The most distinctive residue of this site is a histidine. In the mannitol-specific phosphotransferase enzyme IIA component, a bacterial protein, it carries the phosphoryl group on its way to the sugar. The binder is a nanobody. No binding was measured for any of these proteins; structures and effects alike are the output of a predictive model.

Target: MEIQKSLIKINQNFSNKEEAIKYCGSLLVDGGYVKPNYISAMIERDRELSVYMGNFIAIPHGTDESKKEVLKTGVAIVQVPRGVNFGTVENPKIATMLFGIAGIKEEHLELIQKISIFCADVDNVVKLADAQTIEEIAKYFEN

Starting nanobody: QVQLVESGGGLVQPGRSLRLSCAASGYTYYVLTSAWYRQAPGKQRELVASINLFENIDYADSVKGRFTISRDNGKNTVYLQMNSLKPEDTAVYYCNVHDGYYWGQGTQVTVSS

Predicted starting complex, target first:
Amino acid sequence: MEIQKSLIKINQNFSNKEEAIKYCGSLLVDGGYVKPNYISAMIERDRELSVYMGNFIAIPHGTDESKKEVLKTGVAIVQVPRGVNFGTVENPKIATMLFGIAGIKEEHLELIQKISIFCADVDNVVKLADAQTIEEIAKYFEN
Amino acid sequence: QVQLVESGGGLVQPGRSLRLSCAASGYTYYVLTSAWYRQAPGKQRELVASINLFENIDYADSVKGRFTISRDNGKNTVYLQMNSLKPEDTAVYYCNVHDGYYWGQGTQVTVSS
């Protein structure tokens, strides 16, 4: 998985999950990875089936139909040390790391798989959320 | 290539139970979300339940408390336990993995006297 440091943002704060998803999408738009309509598809995708994965991570991505909005494969990594709730008040689902993704063809599935394997060990998610620099975060994904 | 095979459907009386199975082959683990969808005649396909690698589970409101999704990693199989079945649960049930990419062919569930 090739990581672009320009798509890594640390110390972000969001009031709600919609704001967080839009931010991830905006990084992908601004980097030339997706067309602007992909952001709406990311919101729609979360409403169909939550993009919260557990272990304090979420993986925002678009609907299957939004593949036409993807220009190139990429991942935006957003650190949210204070967390953002992807659940309800009664059943909170707190994410401290967000991985906004887009993939040509089936490449988004490979990204989700790699991220999920790494983050299945919650200690790895803690290390990402505690990272002090973009370089520390990038280092974990340089394989 | 992932292959999904659903089984366990059938005709049952209201109030009874069925257990659906989705066996995956060509893929050695469920790191992505696995889901059950259903489609009744003349209706759009709807999400019923989902489970991911981290055991994060979601249910449609219409089935909460009656249906349970579970996973057996050793058998590479996802289950849907359907209790207290109603005529409204009549549909073709589809297994789905990898965020909508791989679909099974479906298994019919009919709840009727």

Both chains are numbered sequentially. The histidine is His61 of the target. Around it lie apolar residues (Leu49, Met53, Ile57, Ile59, Leu109, Ile112), basic ones (Arg45, Lys93, Lys105) and acidic ones (Glu48, Asp64, Glu65). The starting nanobody has no reliable predicted placement on the target, so its contacts cannot be listed, and it serves as the first running best.

The first variant carries Phe54Val, in CDR2, replacing a large aromatic side chain with a small branched one. Carrying Phe54Val, the complex with the target is predicted to be less stable than the running best. The starting nanobody stays in place. Neither protein is placed reliably, so the contacts cannot explain the result.

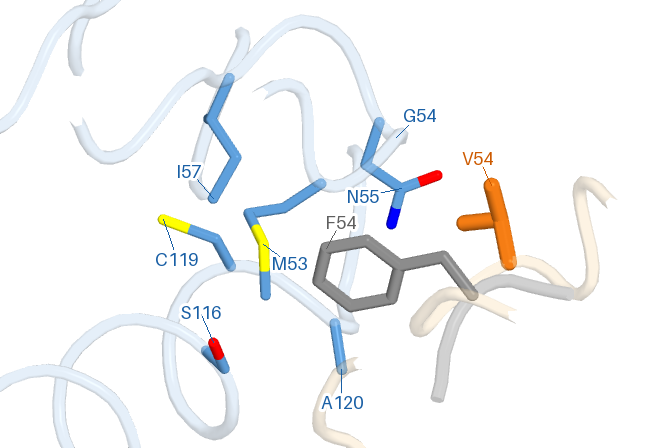
Phe54Val in close-up, with the old side chain in gray, the new one in orange and target residues Met53, Gly54, Asn55, Ile57, Ser116, Cys119 and Ala120 in blue. Here and below, any dashes link polar atoms that lie close in one sampled model; only those that persist from model to model count as bonds in the text.

The next variant combines Val31Phe in CDR1 with Asn52Ser in CDR2; what the old residues touch is again unknown. It is binding to the target that is assessed for the Val31Phe and Asn52Ser variant, and it is predicted to bind far more strongly than the running best. It becomes the running best. The model now settles on a placement, in which the side chain of Ser52 hydrogen-bonds to the backbone of target Met53 and also rests against that residue. Phe31 has no lasting contact with the target. Ser52 may well contribute through its small polar side chain, but the two mutations are not separated.

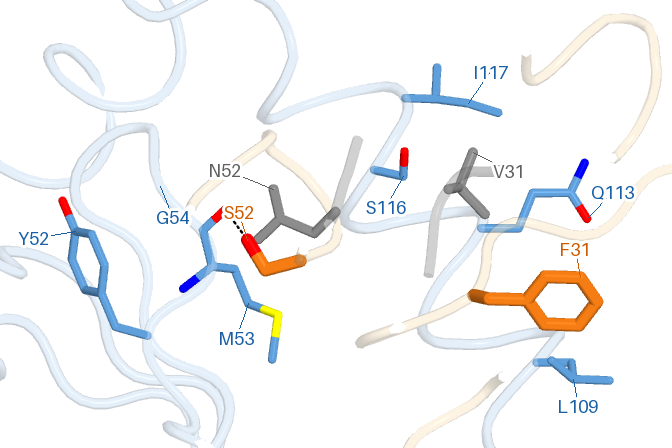
Val31Phe and Asn52Ser, shown with target residues Tyr52, Met53, Gly54, Leu109, Gln113, Ser116 and Ile117.

With a placement to work from, Phe54 can be described. Its backbone hydrogen-bonds to the backbone of target Met53, and its ring lies among Met53, Gly54, Asn55, Ile57, Ser116, Cys119 and Ala120. Its neighbor Asn56 touches Tyr52 and Lys93 and hydrogen-bonds to the lysine. This variant changes both, with Phe54Val and Asn56Leu. Under the pair, the affinity of this binder is predicted to move sharply downward, and the running best stays. The reliable placement is lost. Valine offers less surface than phenylalanine and leucine cannot hydrogen-bond to Lys93, so either change could be responsible.

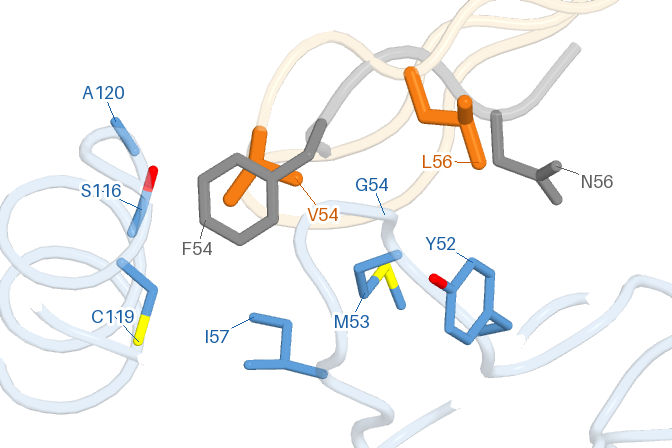
Phe54Val and Asn56Leu, near target residues Tyr52, Met53, Gly54, Ile57, Ser116, Cys119 and Ala120.

Tyr29, in CDR1, lies against target Leu109. Tyr29Arg replaces its aromatic ring with a long, positively charged chain. Modeling suggests that, upon Tyr29Arg, the binder retains its affinity for the target, and the running best is kept. Arg29 makes no steady contact. Elsewhere, Thr33 now rests on Leu49, His98 on Ile112 and Tyr101 on Glu106, which may make up for the lost contact.

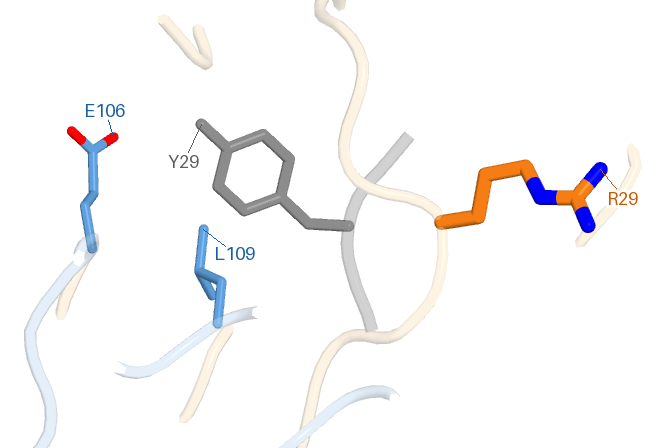
Tyr29Arg, with target residues Glu106 and Leu109.

Two mutations come together next: Thr33Val in CDR1 and Asn56Asp in CDR2. Thr33 only grazes Arg45, Leu49, Ser50 and Met53 of the target, while Asn56 touches Tyr52 and Lys93 and hydrogen-bonds to the latter. As far as binding the target goes, the pair is predicted to be beneficial, and the variant becomes the running best. Val33 keeps the same light contacts. Asp56 stays beside Tyr52 and Lys93 but now forms a salt bridge with the lysine, while the binder's Asp99 loses its contact with Arg45. The new pairing of opposite charges is a plausible source of the gain, though Val33 may share in it.

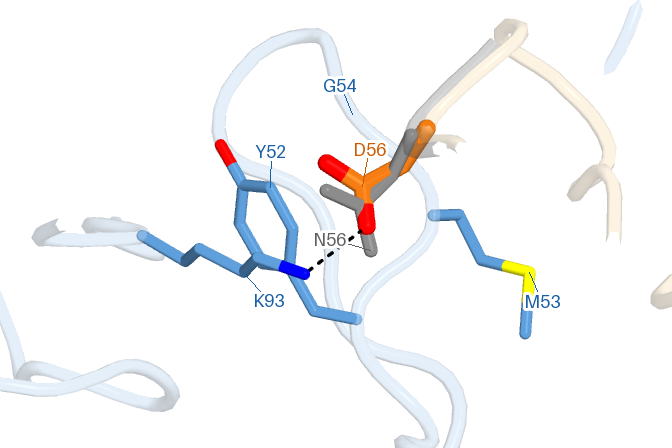
Asn56Asp, facing target residues Tyr52, Met53, Gly54 and Lys93.

Asp56Ile then tests the same position by itself, exchanging the charged side chain and its salt bridge with Lys93 for an apolar one. Basically, Asp56Ile is predicted to push binding downward, so Asp56 is retained. Ile56 rests on Tyr52 and Gly54. The binder's Asp58 also loses its salt bridge with Lys93, and Leu47 leaves Leu49, while Phe31 gains Leu109 and Val33 gains Met53. The likely reason is that isoleucine has no charge to offer the lysine.

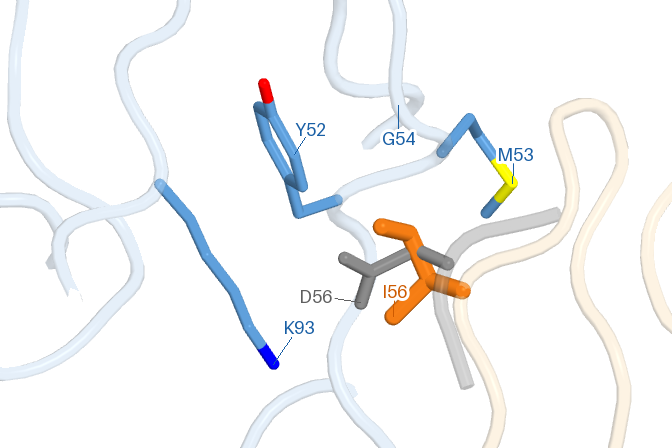
Asp56Ile, drawn with target residues Tyr52, Met53, Gly54 and Lys93.

Tyr30, in CDR1, lies against target Gln113 and Ser116, and Ser50, in CDR2, just brushes Leu49. The next variant carries Tyr30Gly and Ser50Tyr, removing one side chain and enlarging the other. Carrying this pair, the complex with the target is predicted to be far less stable than the running best, which stands. Gly30 has no steady contact, whereas Tyr50 lies against Leu49. Lost contact at position 30 may outweigh the gain at position 50, but the pair does not show which mutation does the harm.

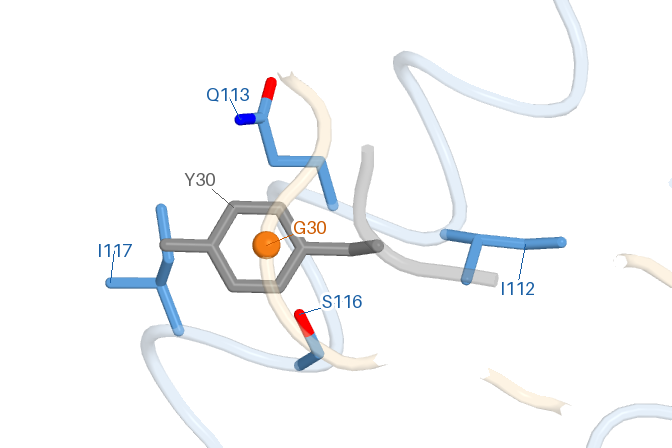
Tyr30Gly, beside target residues Ile112, Gln113, Ser116 and Ile117.

Val33Trp and Ser52Phe both add bulk. Val33 has its light contacts with Arg45, Leu49, Ser50 and Met53; Ser52 has its hydrogen bond to the backbone of Met53. It is binding to the target that is assessed for this double variant, and it is predicted to bind far less strongly than the running best, which is kept. No reliable placement remains. Two large rings may be too much for the space that valine and serine occupy, and phenylalanine also cannot make serine's side-chain hydrogen bond.

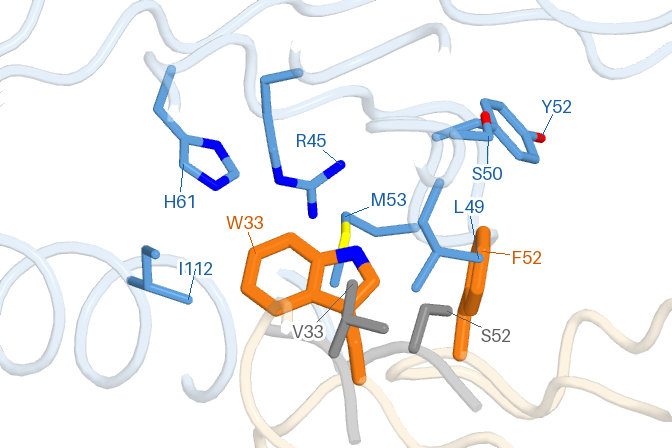
Val33Trp and Ser52Phe, with target residues Arg45, Leu49, Ser50, Tyr52, Met53, His61 and Ile112.

In CDR3, His98 makes slight contact with target Lys105 and Leu109, and Tyr101 with Asp64 and Lys67. The variant carries His98Trp and Tyr101Ala. Under the two mutations, the predicted affinity of this binder does not move, and the running best is unchanged. Trp98 lies against Lys105, Ala101 still grazes Asp64, and Val33 gains Leu49 and Met53. Small gains and losses may cancel.

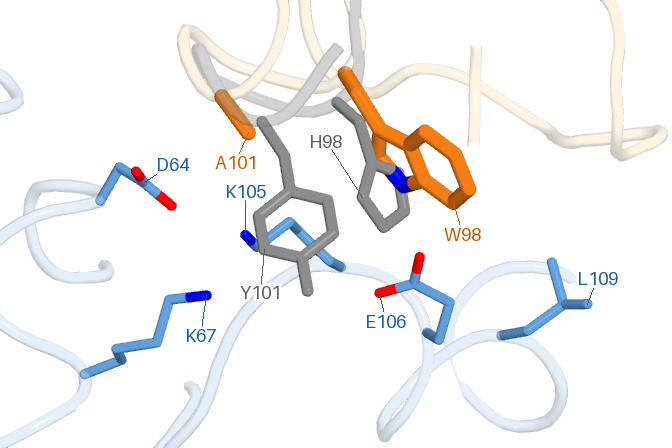
His98Trp and Tyr101Ala, near target residues Asp64, Lys67, Lys105, Glu106 and Leu109.

Tyr30Val and His98Glu revisit two positions: Tyr30, against Gln113 and Ser116, and His98, lightly touching Lys105 and Leu109. Modeling suggests that, upon this pair of mutations, the binder retains its affinity for the target. The running best is not replaced. Val30 only skims Ile112 and Ser116, while Glu98 hydrogen-bonds to target His108 and Asp99 regains Arg45. The new polar contacts may offset the smaller side chain at position 30.

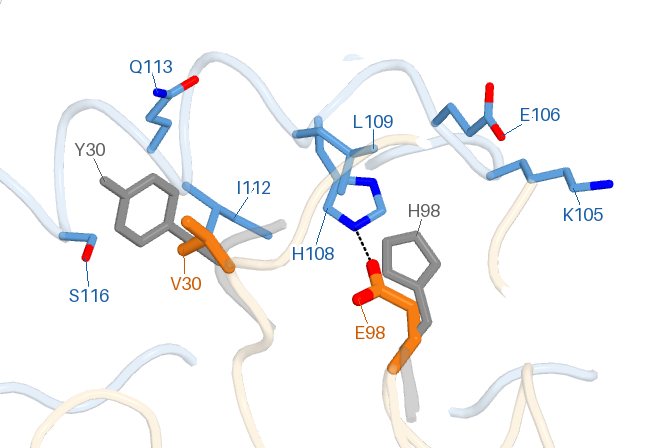
Tyr30Val and His98Glu, with target residues Lys105, Glu106, His108, Leu109, Ile112, Gln113 and Ser116.

The next variant pairs Tyr30Trp with Phe54Ile. Tyr30 still lies on Gln113 and Ser116, and Phe54 still sits among its seven target residues, with its backbone bonded to that of Met53. As far as binding the target goes, the pair is predicted to be strongly detrimental, and the running best remains. The reliable placement disappears. Isoleucine lacks the aromatic ring of Phe54, which may matter, but the tryptophan could also contribute.

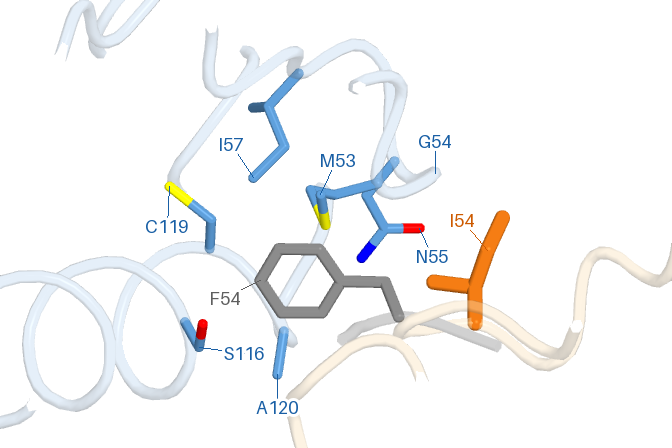
Phe54Ile, amid target residues Met53, Gly54, Asn55, Ile57, Ser116, Cys119 and Ala120.

Phe54Val returns, now with Asp58Glu, which lengthens an acidic side chain that forms a salt bridge with target Lys93. Basically, the pair is predicted to push binding far downward, and neither mutation is carried forward. Again no reliable placement is found. Glutamate keeps the charge of aspartate, so the smaller side chain at position 54 is the likelier cause, though this remains unproven.

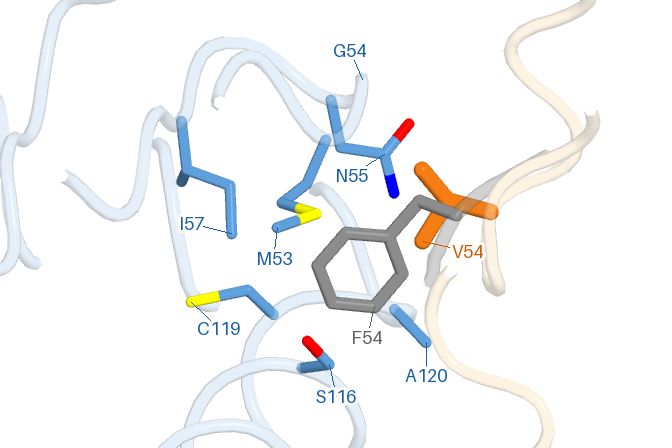
Phe54Val in the newer background, with target residues Met53, Gly54, Asn55, Ile57, Ser116, Cys119 and Ala120.

Leu53, in CDR2, rests on target Met53 and Ser116, and Tyr102, in CDR3, hydrogen-bonds to Glu106. The variant carries Leu53Ile and Tyr102Val. Carrying both, the complex with the target is predicted to be as stable as the running best, which stays. Ile53 keeps both contacts, as suits an apolar side chain of equal size. Val102 has no steady contact, but Val33 gains Leu49 and Met53.

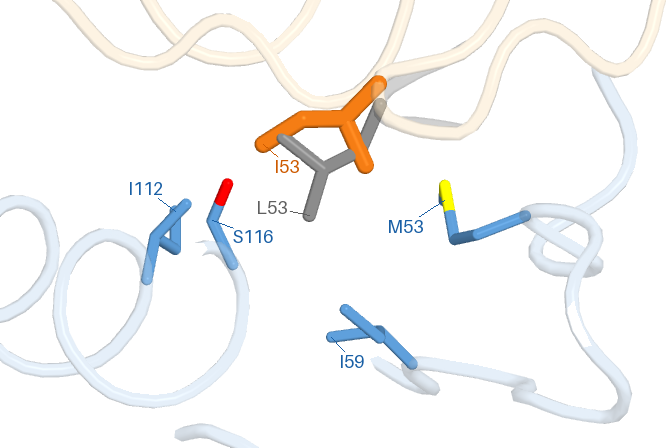
Leu53Ile, against target residues Met53, Ile59, Ile112 and Ser116.

Phe54Ala changes position 54 alone, cutting the side chain to a single methyl group where the phenylalanine ring spans the stretch from Met53 to Ala120. It is binding to the target that is assessed for the Phe54Ala variant, and it is predicted to bind far less strongly than the running best. Phe54 is kept. Ala54 reaches only Gly54, and the whole binder shifts: Tyr30 leaves Gln113 and Ser116, and Leu32 leaves Met53, while Tyr29 gains Gln113, Val33 gains Met53 and Tyr101 gains Asp64. Alanine is probably too small to replace the ring's contacts.

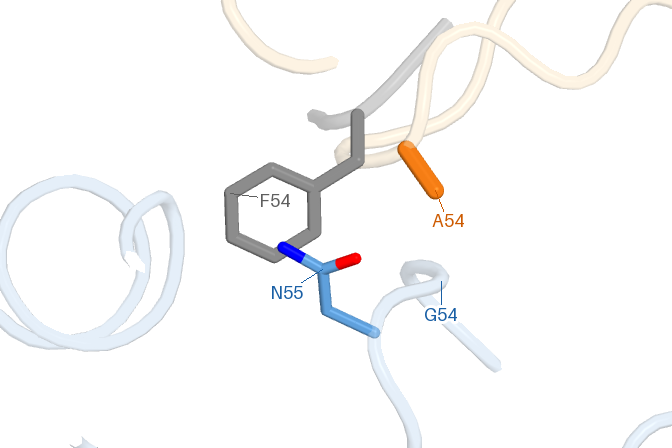
Phe54Ala, with the old binder laid onto the new pose, beside target residues Gly54 and Asn55.

His98Pro also stands alone, replacing a side chain that lightly touches Lys105 and Leu109 with a compact, apolar one. Under His98Pro, the affinity of this binder is predicted to move upward, and the variant becomes the running best. Pro98 rests on Arg45 and Leu49. Tyr30 trades Ser116 for Leu109, Val33 gains Leu49, and Tyr101 gains Asp64. The added apolar contact with Leu49 probably helps.

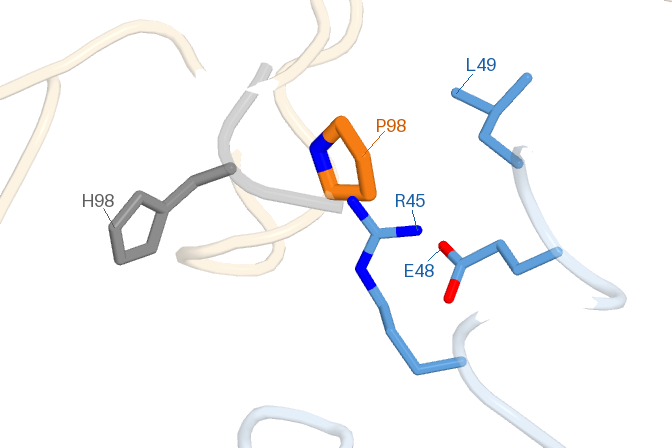
His98Pro, with the old binder laid onto the new pose, near target residues Arg45, Glu48 and Leu49.

That variant is the overall best, carrying Val31Phe, Thr33Val, Asn52Ser, Asn56Asp and His98Pro, and is predicted to bind far more strongly than the starting nanobody.

Final nanobody: QVQLVESGGGLVQPGRSLRLSCAASGYTYYFLVSAWYRQAPGKQRELVASISLFEDIDYADSVKGRFTISRDNGKNTVYLQMNSLKPEDTAVYYCNVPDGYYWGQGTQVTVSS

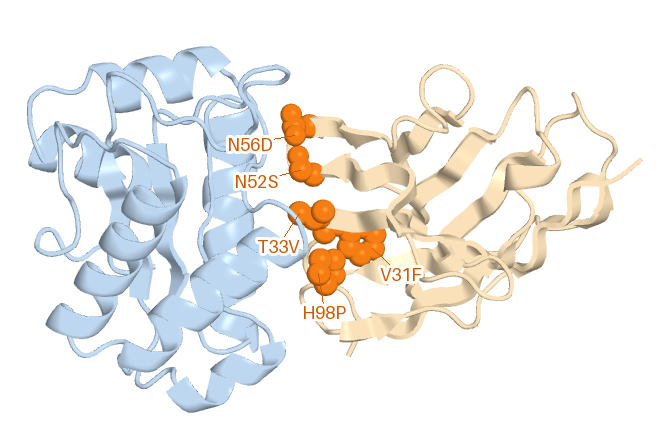
The whole final complex, with the target in pale blue, the binder in pale orange and the side chains that differ from the start as orange spheres.

What the predictions favor at this site begins with CDR2. Position 54 calls for a large aromatic side chain: phenylalanine lies among seven target residues, alanine alone costs a great deal, and every variant with valine or isoleucine there also falls. Position 56 favors an acidic side chain facing Lys93, and isoleucine alone is worse. Asp58 pairs with the same lysine, but its replacement was tried only alongside a change at Phe54. Position 52 seems to suit a small polar side chain that can reach the backbone of Met53, and position 33 a small apolar one; bulk at both together is best avoided.

In CDR3, proline at position 98 is favored, while tryptophan and glutamate, each tried with a second mutation, bring no gain. Asp99, never varied, forms a salt bridge with Arg45 and hydrogen-bonds to His61, so it is sensibly kept. Position 30 is less settled: tyrosine meets Leu109 and Ile112 in the final complex, and valine is tolerated in one pair, while glycine and tryptophan appear only in pairs that fail. Positions 29, 53, 101 and 102 look more forgiving. Overall, the predictions favor an aromatic anchor near Met53, acidic side chains for Lys93 and Arg45, and compact apolar ones near Leu49.